Substitutions in a minibinder against an OmpH family outer membrane protein

Target, an OmpH family outer membrane protein from the PVC group (possibly a single domain of it): MRRMMAWVAVGLLTGAAMAGAADVAVIDMDRVVKAHPKSEINNDILRDQLKELESEKEGMLETLQAKKDAFLEARREAADPALGDAVRAEKEKALADQFKALQELEQEMGQRLMGRQREMGDQKLRMHQMVEKAVRELVADVAAKKKLALVIDKSAVSVGGSSVVVFQQEKLDITDLILEQIEAQRK

Starting design, a 69-residue minibinder: MDFDDEDFDSPEEALQDFREALYLDYLESGVIDLETAREMVETVRRLEGNPEYADGLLRKLERRAALRS

This is the structural model for those sequences.
């Protein structure tokens, strides 16, 4: 009786040490987020928005080209040596006004492009955060089932730019397990 | 799956590319001369406070003007 209880007690202490050491996993969050089905949908949306932005930019350039050509034609007319001084002065003032209007238009177009780029960047960030939240919820479910106390993102970098995870054993990596769970959810 | 779309230009890069293309075209087509281009770049330098960018833009315009002659 006492010898069997002593063996059980030793086994329990050994088990407690293993549980402490085996309670940690690592995950490549960047890889899992990129592989998530919603990320492919988000990429398609962002790609379409980028195409629309490029089309808008092309339209702006066409408008500026037409106004540039009109300016150059007006400048050629103002350079006619047959013009009287009063007519030449009137045409030169019109050219100055036309150039100012051209500069104002290109400033407006440039600011619009900046605004559109900022909006796309903000949307991309929000889309990524939503997918990351879904992955974190799945990781929490897996961690509960496997009795993990901590899961560390091995793709995380410190303020200095170095990977936060300096070393990990391959068996601690649950990246492929999480990817399998994501694939199973598609069915 | 093409997540490389995360490499979008920054808002500042989008403006800079647009401006550079226009200023180079204006110089090439004769809408501006190099003296006017220098004044325009100086205005950008003063208003945006990025002297390294302004210097780079000016060098590109000066190089283009030299090649035209």
């Amino acid at each position: 009786m006492r010898r069997m209880m002593a063996w059980v007690a030793v086994g329990l202490l050994t088990g407690a040490a293993m549980a402490g050491a085996a309670d940690v996993a690592v995950i490549d969050m960047d890889r899992v987020v990129k592989a998530h089905p919603k990320s492919e949908i988000n990429n398609d949306i962002l790609r379409d928005q980028l195409k629309e932005l490029e089309s808008e930019k092309e339209g702006m350039l066409e408008t500026l080209q037409a106004k540039k050509d009109a300016f150059l034609e007006a400048r050629r007319e103002a350079a006619d040596p047959a013009l009287g001084d009063a007519v030449r002065a009137e045409k030169e003032k019109a050219l100055a006004d036309q150039f100012k209007a051209l500069q104002e238009l290109e400033q407006e177009m440039g600011q619009r492009l900046m605004g559109r780029q900022r909006e796309m960047g903000d949307q991309k960030l929000r889309m990524h955060q939503m997918v990351e939240k879904a992955v974190r919820e799945l990781v929490a479910d897996v961690a509960a089932k496997k009795k993990l106390a901590l899961v560390i993102d091995k793709s995380a970098v410190s303020v200095g730019g170095s990977s936060v995870v300096v070393f990990q054993q391959e068996k601690l990596d649950i990246t492929d397990l999480i990817l399998e769970q994501i694939e199973a959810q598609r069915k | 799956m093409d997540f490389d779309d995360e490499d979008f230009d920054s808002p500042e890069e989008a403006l800079q590319d647009f401006r550079e293309a226009l200023y180079l075209d204006y110089l090439e087509s004769g809408v501006i001369d190099l003296e006017t281009a220098r004044e325009m770049v100086e205005t950008v330098r003063r208003l945006e406070g990025n002297p390294e960018y302004a210097d780079g833009l000016l060098r590109k315009l000066e190089r283009r003007a030299a090649l035209r002659s």

The site was a long helical surface of the target. N43, L46, M120 and K124 lay at one end, a hydrophobic patch of L61, L64, M109, G110 and L113 in the middle, and K68, F71, L72 and F99 at the other end. The starting binder laid its first helix along this surface, with F8 at the first end, F18 on the central patch and Y26 toward the far end, where its loop residues V31 and I32 also packed. All structures were computed models of the two proteins together, and every outcome was a prediction drawn from them rather than a measurement. Each variant was built on the incumbent, the best design so far.

1. The binder substitutions F8L, F18M and M40S were predicted to be severely damaging, and the starting design remained the incumbent. Binder F8 had packed against target L46, M120 and K124, F18 had covered the central patch, and M40 had only grazed target F99 and Q103. The variant could not be placed reliably on the target. Leaving the central patch without an aromatic ring may have been costly, but the three effects could not be separated.

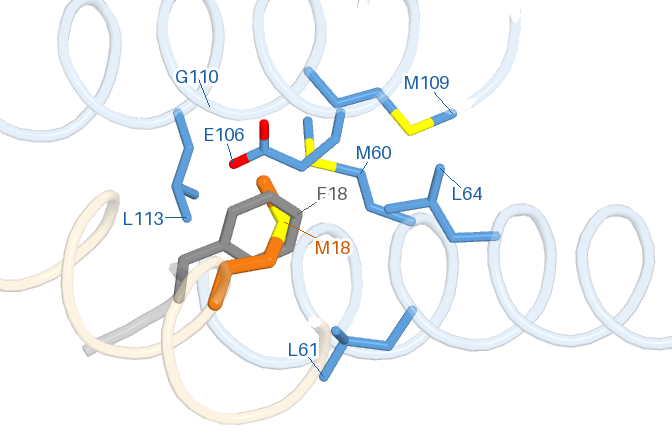
Binder F18M, with the old side chain in gray, the new one in orange, and target residues including L61, L64, M109 and L113 in blue. Here and below, any dashes link polar atoms that lie close in one sampled model; the text counts only contacts that most of the models share.

2. With A14R, L15A and I32S, the binder was predicted to bind much worse, and the variant was dropped. Binder A14 had rested against target Q117, L15 against target G110 and M114, and I32 against target F99. No dependable binding arrangement emerged, so the new contacts were unknown. Shrinking two hydrophobic side chains while putting a long, charged one in place of alanine plausibly spoiled the fit.

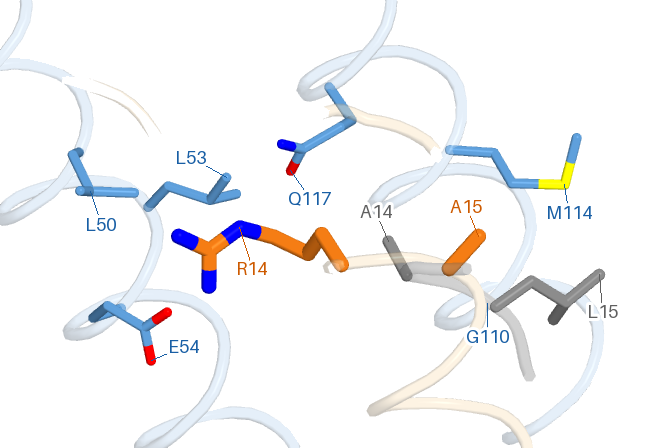
Binder A14R and L15A, with the variant laid onto the earlier design's pose, near target L50, E54, M114 and Q117.

3. T43R and L47N, in the binder's second helix, were expected to enhance affinity, and this variant became the incumbent. Neither original residue had touched the target consistently. Afterward, binder R43 just reached target Q103, while binder N47 still had no stable partner. These contacts did little to explain the gain.

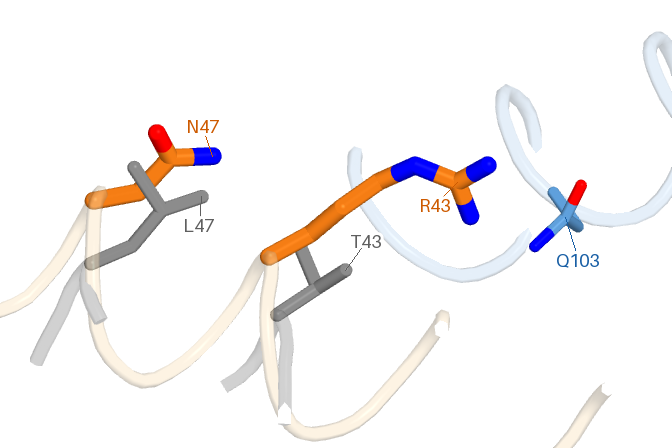
Binder T43R and L47N, shown with target Q103.

4. I32W was expected to reduce affinity and was not kept. This binder loop position packed against target F99 as either isoleucine or tryptophan, so the larger ring gained no new partner. Meanwhile, binder T36 lost its own contact with F99. The bulky indole may have kept its neighbor from settling against the target.

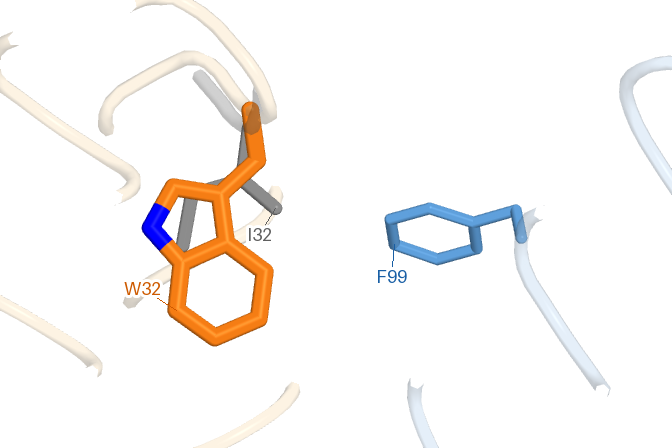
Binder I32W beside target F99.

5. When L15F, Y26M and R68F were introduced, the modelled interface deteriorated sharply, and the incumbent stood. Binder F15 kept the leucine's contacts with target G110 and M114 and added Q107. Binder Y26 had lain against target K68 and L102, whereas M26 met F99 instead. Binder position 68, in the third helix, had no lasting contact in either form. Loss of the tyrosine's packing was a plausible cause, although it was not isolated.

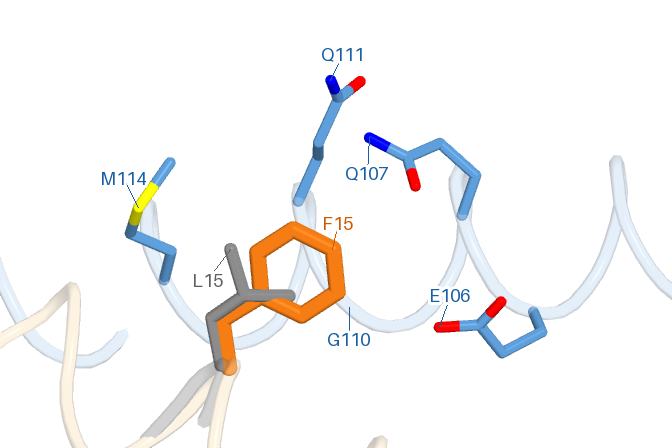
Binder L15F among target E106, Q107, G110, Q111 and M114.

6. L22M was predicted to be advantageous and was carried forward alongside T43R and L47N. Binder L22 had contacted target L64, and M22 reached both L64 and E106. Binder F18 also gained contact with E106, while binder Y26 lost its packing against target K68. Methionine is hydrophobic like leucine but unbranched and more flexible, which may have let this stretch of helix sit more comfortably beside the central patch.

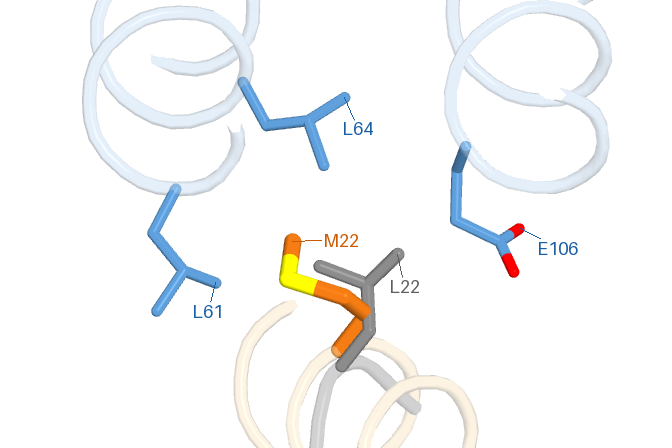
Binder L22M near target L61, L64 and E106.

7. The variant carrying F3L, D7E and L15F was predicted to bind far worse and was set aside. Binder F3 had packed against target N43, R47 and L50. L3 exchanged L50 for L46 and added a backbone hydrogen bond to target K124. Binder position 7 had no steady partner before or after, and F15 again added target Q107. At target K68, binder Y26 regained packing and D25 lost it. The contacts offered no clear reason for so large a drop, though the L15F shared with variant 5 suggested that a ring there might fit poorly while binder F18 held the central patch.

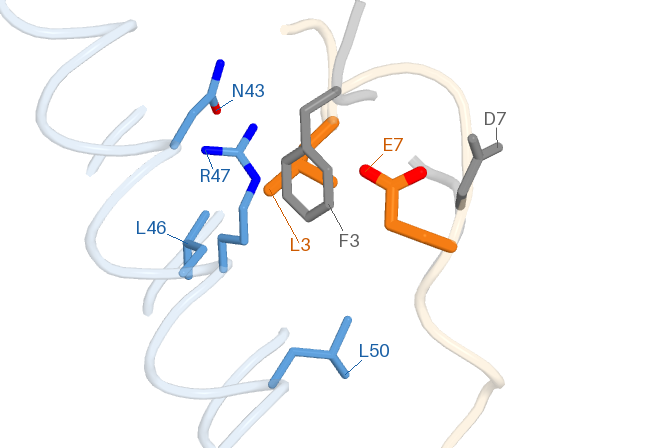
Binder F3L and D7E, shown with target N43, L46, R47 and L50.

8. F8L alone was predicted to be tolerated, with no clear change, so the incumbent kept F8. The phenylalanine had touched target L50 and M120, and the leucine touched M120 and K124. An aliphatic side chain apparently served about as well as a ring against M120. This suggested that the damage in variant 1 came from F18M, M40S or the combination of substitutions.

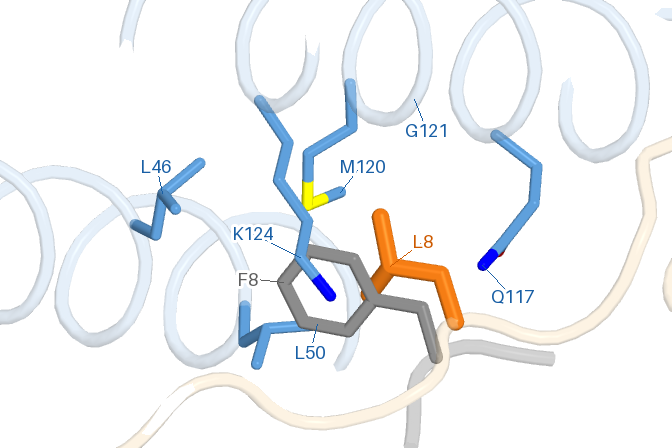
Binder F8L among target L46, L50, M120 and K124.

9. S10Q, Y26V and S29Q were expected to reduce affinity greatly, and none was retained. Binder S10 had only brushed target Q117, whereas Y26 had packed against target L102 and S29 against target K68. The variant's position on the target was too uncertain to assign contacts. Valine has much less reach than tyrosine and suits helices less well, so position 26 was again a suspect, without being tested alone.

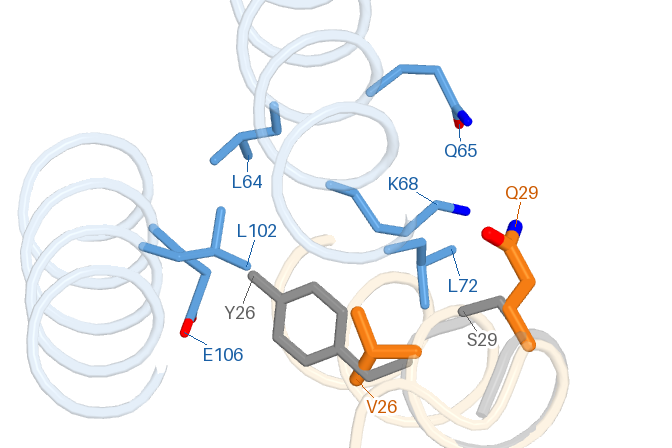
Binder Y26V and S29Q, with the variant laid onto the earlier design's pose, near target K68, L72, L102 and E106.

10. The pair F3D and Y23N was predicted to be highly damaging, leaving the incumbent in place. Binder F3 had lain across target N43, R47 and L50, and Y23 had made only slight contact with target E106. Modelling gave no trustworthy complex for the variant. Aspartate might seem a natural partner for target R47, but it probably could not replace the ring's nonpolar surface. Y23N may also have contributed.

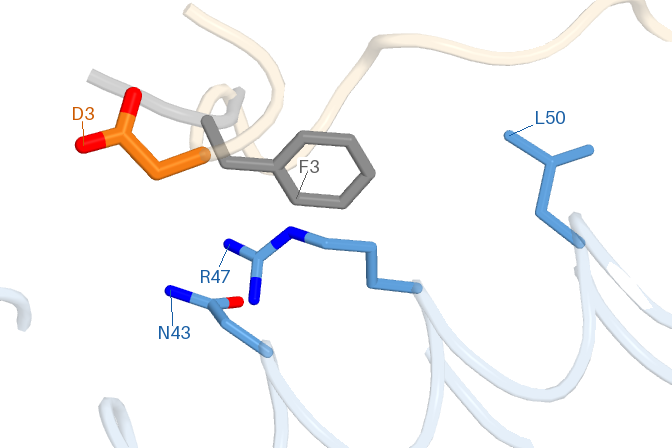
Binder F3D beside target N43, R47 and L50.

11. With P11D and M22L, the modelled interface deteriorated greatly, and both were discarded. Binder D11 kept the proline's contacts with target M114 and R118 and formed a salt bridge to R118, but binder E12 lost its bridge to that same arginine. Binder L22 touched target L64 and E106, as M22 had. Elsewhere, binder F18 gained target M60, and binder Y26 replaced D25 in packing against target K68. The new charge pair thus only replaced an old one, and the cost may have come from undoing the favorable L22M, losing a rigid proline, or both.

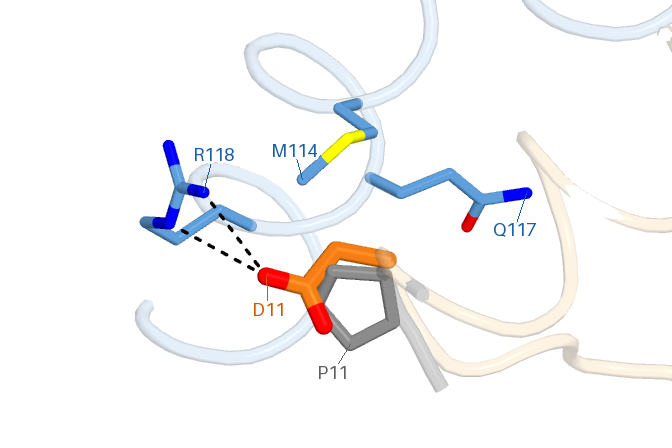
Binder P11D near target M114, Q117 and R118.

12. V31S on its own was predicted to make binding much worse, so the valine stayed. Binder V31 had nestled among target K68, F71, L72 and F99. The variant adopted a different pose, in which S31 hydrogen-bonded to target N43 at the opposite end of the site. The valine probably anchored the loop in a largely hydrophobic pocket that a small polar side chain could not hold.

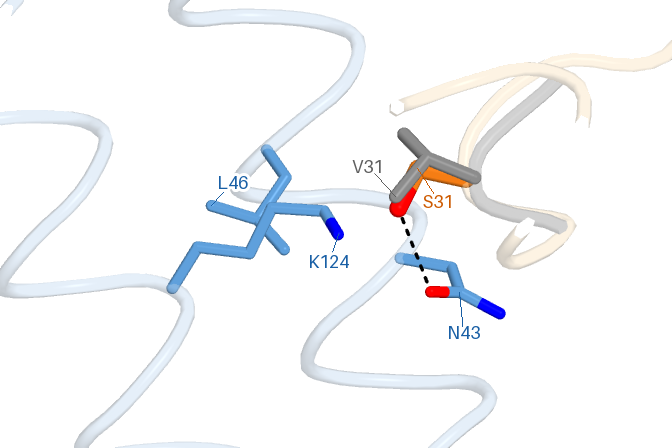
Binder V31S, with the earlier binder laid onto the variant's pose, near target N43, L46 and K124.

13. F8W left the expected affinity essentially unchanged and was not adopted. Where binder F8 had contacted target L50 and M120, W8 contacted M120, G121 and K124. Phenylalanine, leucine and tryptophan all reached M120 and fared alike, suggesting that this position accommodated hydrophobic side chains of quite different sizes.

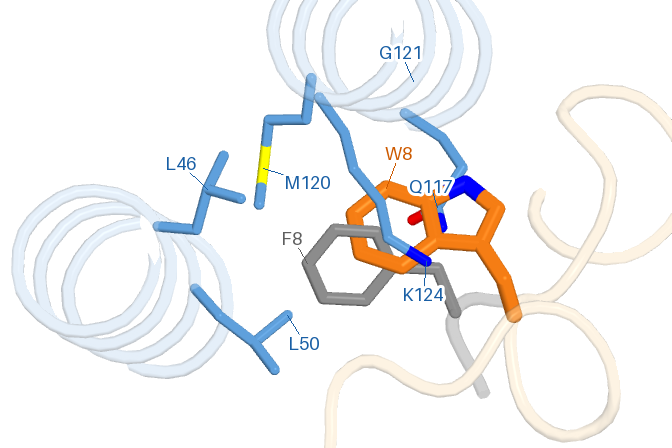
Binder F8W among target L50, M120, G121 and K124.

14. When E12I, L15F and F18H were introduced, the modelled interface improved, and the variant became the incumbent. The pose shifted. Binder F15 took over target L61, L64, E106, M109, G110 and L113, the very surface that F18 had covered, whereas L15 had touched only G110 and M114. Binder H18 stayed against target L61 and hydrogen-bonded to Q65. Binder I12 gave up the glutamate's salt bridge to target R118 and packed against L113, M114 and Q117. Binder P11 moved from target M114 and R118 to L50, and binder D9 now bonded to target Q117 through its side chain, with F8 supplying a backbone hydrogen bond. Unlike in variants 5 and 7, F15 reached the heart of the central patch, possibly because F18H made room, but no single substitution could be credited.

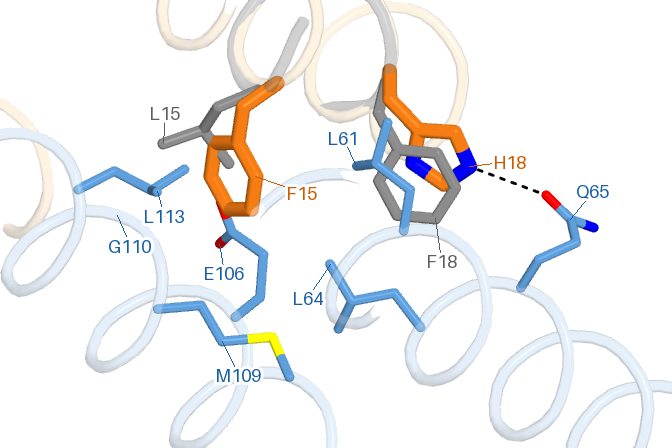
Binder L15F and F18H, with the earlier binder laid onto the variant's pose, near target L61, L64, Q65, M109 and L113.

15. Combining F3L with F8L was predicted to be roughly neutral, and the incumbent was unchanged. Binder L3 kept the packing against target L46 and R47 and the backbone hydrogen bond to K124, but lost the ring's packing against N43 and K124. Binder L8 retained target M120 while losing Q117, G121 and K124. New hydrogen bonds, from the backbone of binder M1 to target R47 and from binder D2 to target N43, may have offset these losses.

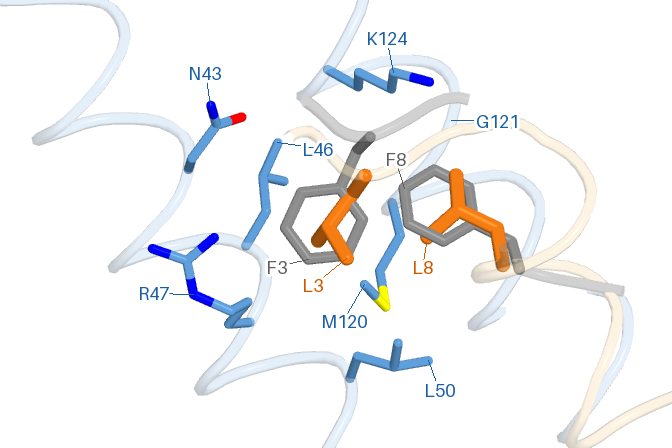
Binder F3L and F8L, shown with target N43, L46, R47, M120 and K124.

16. G30I, R43Q and E48L were expected to reduce affinity sharply and were rejected. Binder G30 had lightly touched target R75, binder R43 had packed against target Q107, and binder E48 against target G110 and M114. No reliable placement was found for the variant. A branched residue in place of glycine may have distorted the loop carrying V31, or the other two substitutions may have loosened the second helix's contacts.

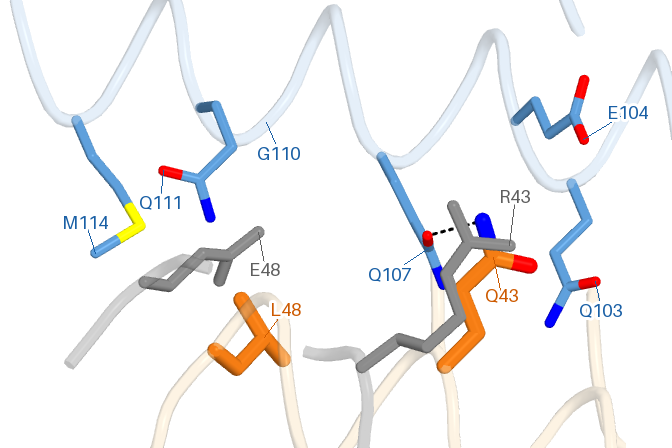
Binder E48L and R43Q near target Q103, Q107, G110, Q111 and M114.

The best design overall was variant 14, which carried E12I, L15F, F18H, L22M, T43R and L47N. It was predicted to bind far better than the starting design, and its interface was modelled with confidence.

Final design: MDFDDEDFDSPIEAFQDHREAMYLDYLESGVIDLETAREMVERVRRNEGNPEYADGLLRKLERRAALRS

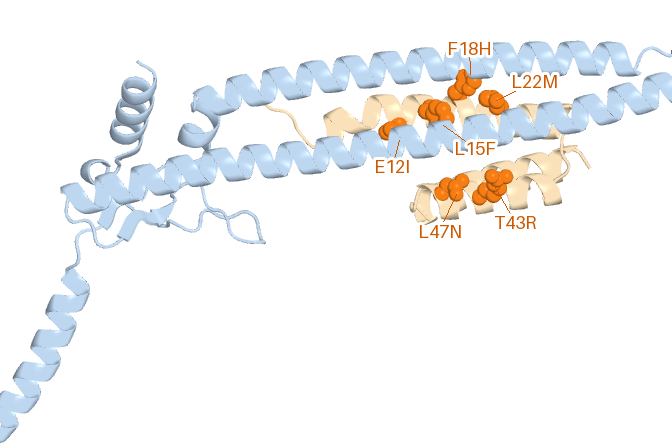
The whole final complex, with the target in pale blue, the binder in pale orange, and side chains that differ from the start as orange spheres.

Taken together, the predictions favored a binder helix that placed a phenylalanine on the target's central patch of L61, L64, M109, G110 and L113. In the best design this was binder F15, flanked by a hydrophobic I12 and by H18, which hydrogen-bonded to target Q65. Toward target K68, F71 and F99, the models preferred a flexible methionine at binder position 22 and the compact hydrophobic residues V31 and I32, and probably the aromatic Y26. At the other end, binder positions 3 and 8 accepted phenylalanine or leucine in the final pose. Polar contacts lined this core, including salt bridges from binder D5, R19 and D25 to target K124, E106 and K68, respectively, while binder R43 and N47 met target Q107.

The clearest things to avoid, according to the predictions, were serine at binder position 31 and tryptophan at 32. Replacing binder Y26 or G30, putting aspartate at 3 or 11, and adding F15 while F18 remained were also disfavored, though each was seen only alongside other substitutions.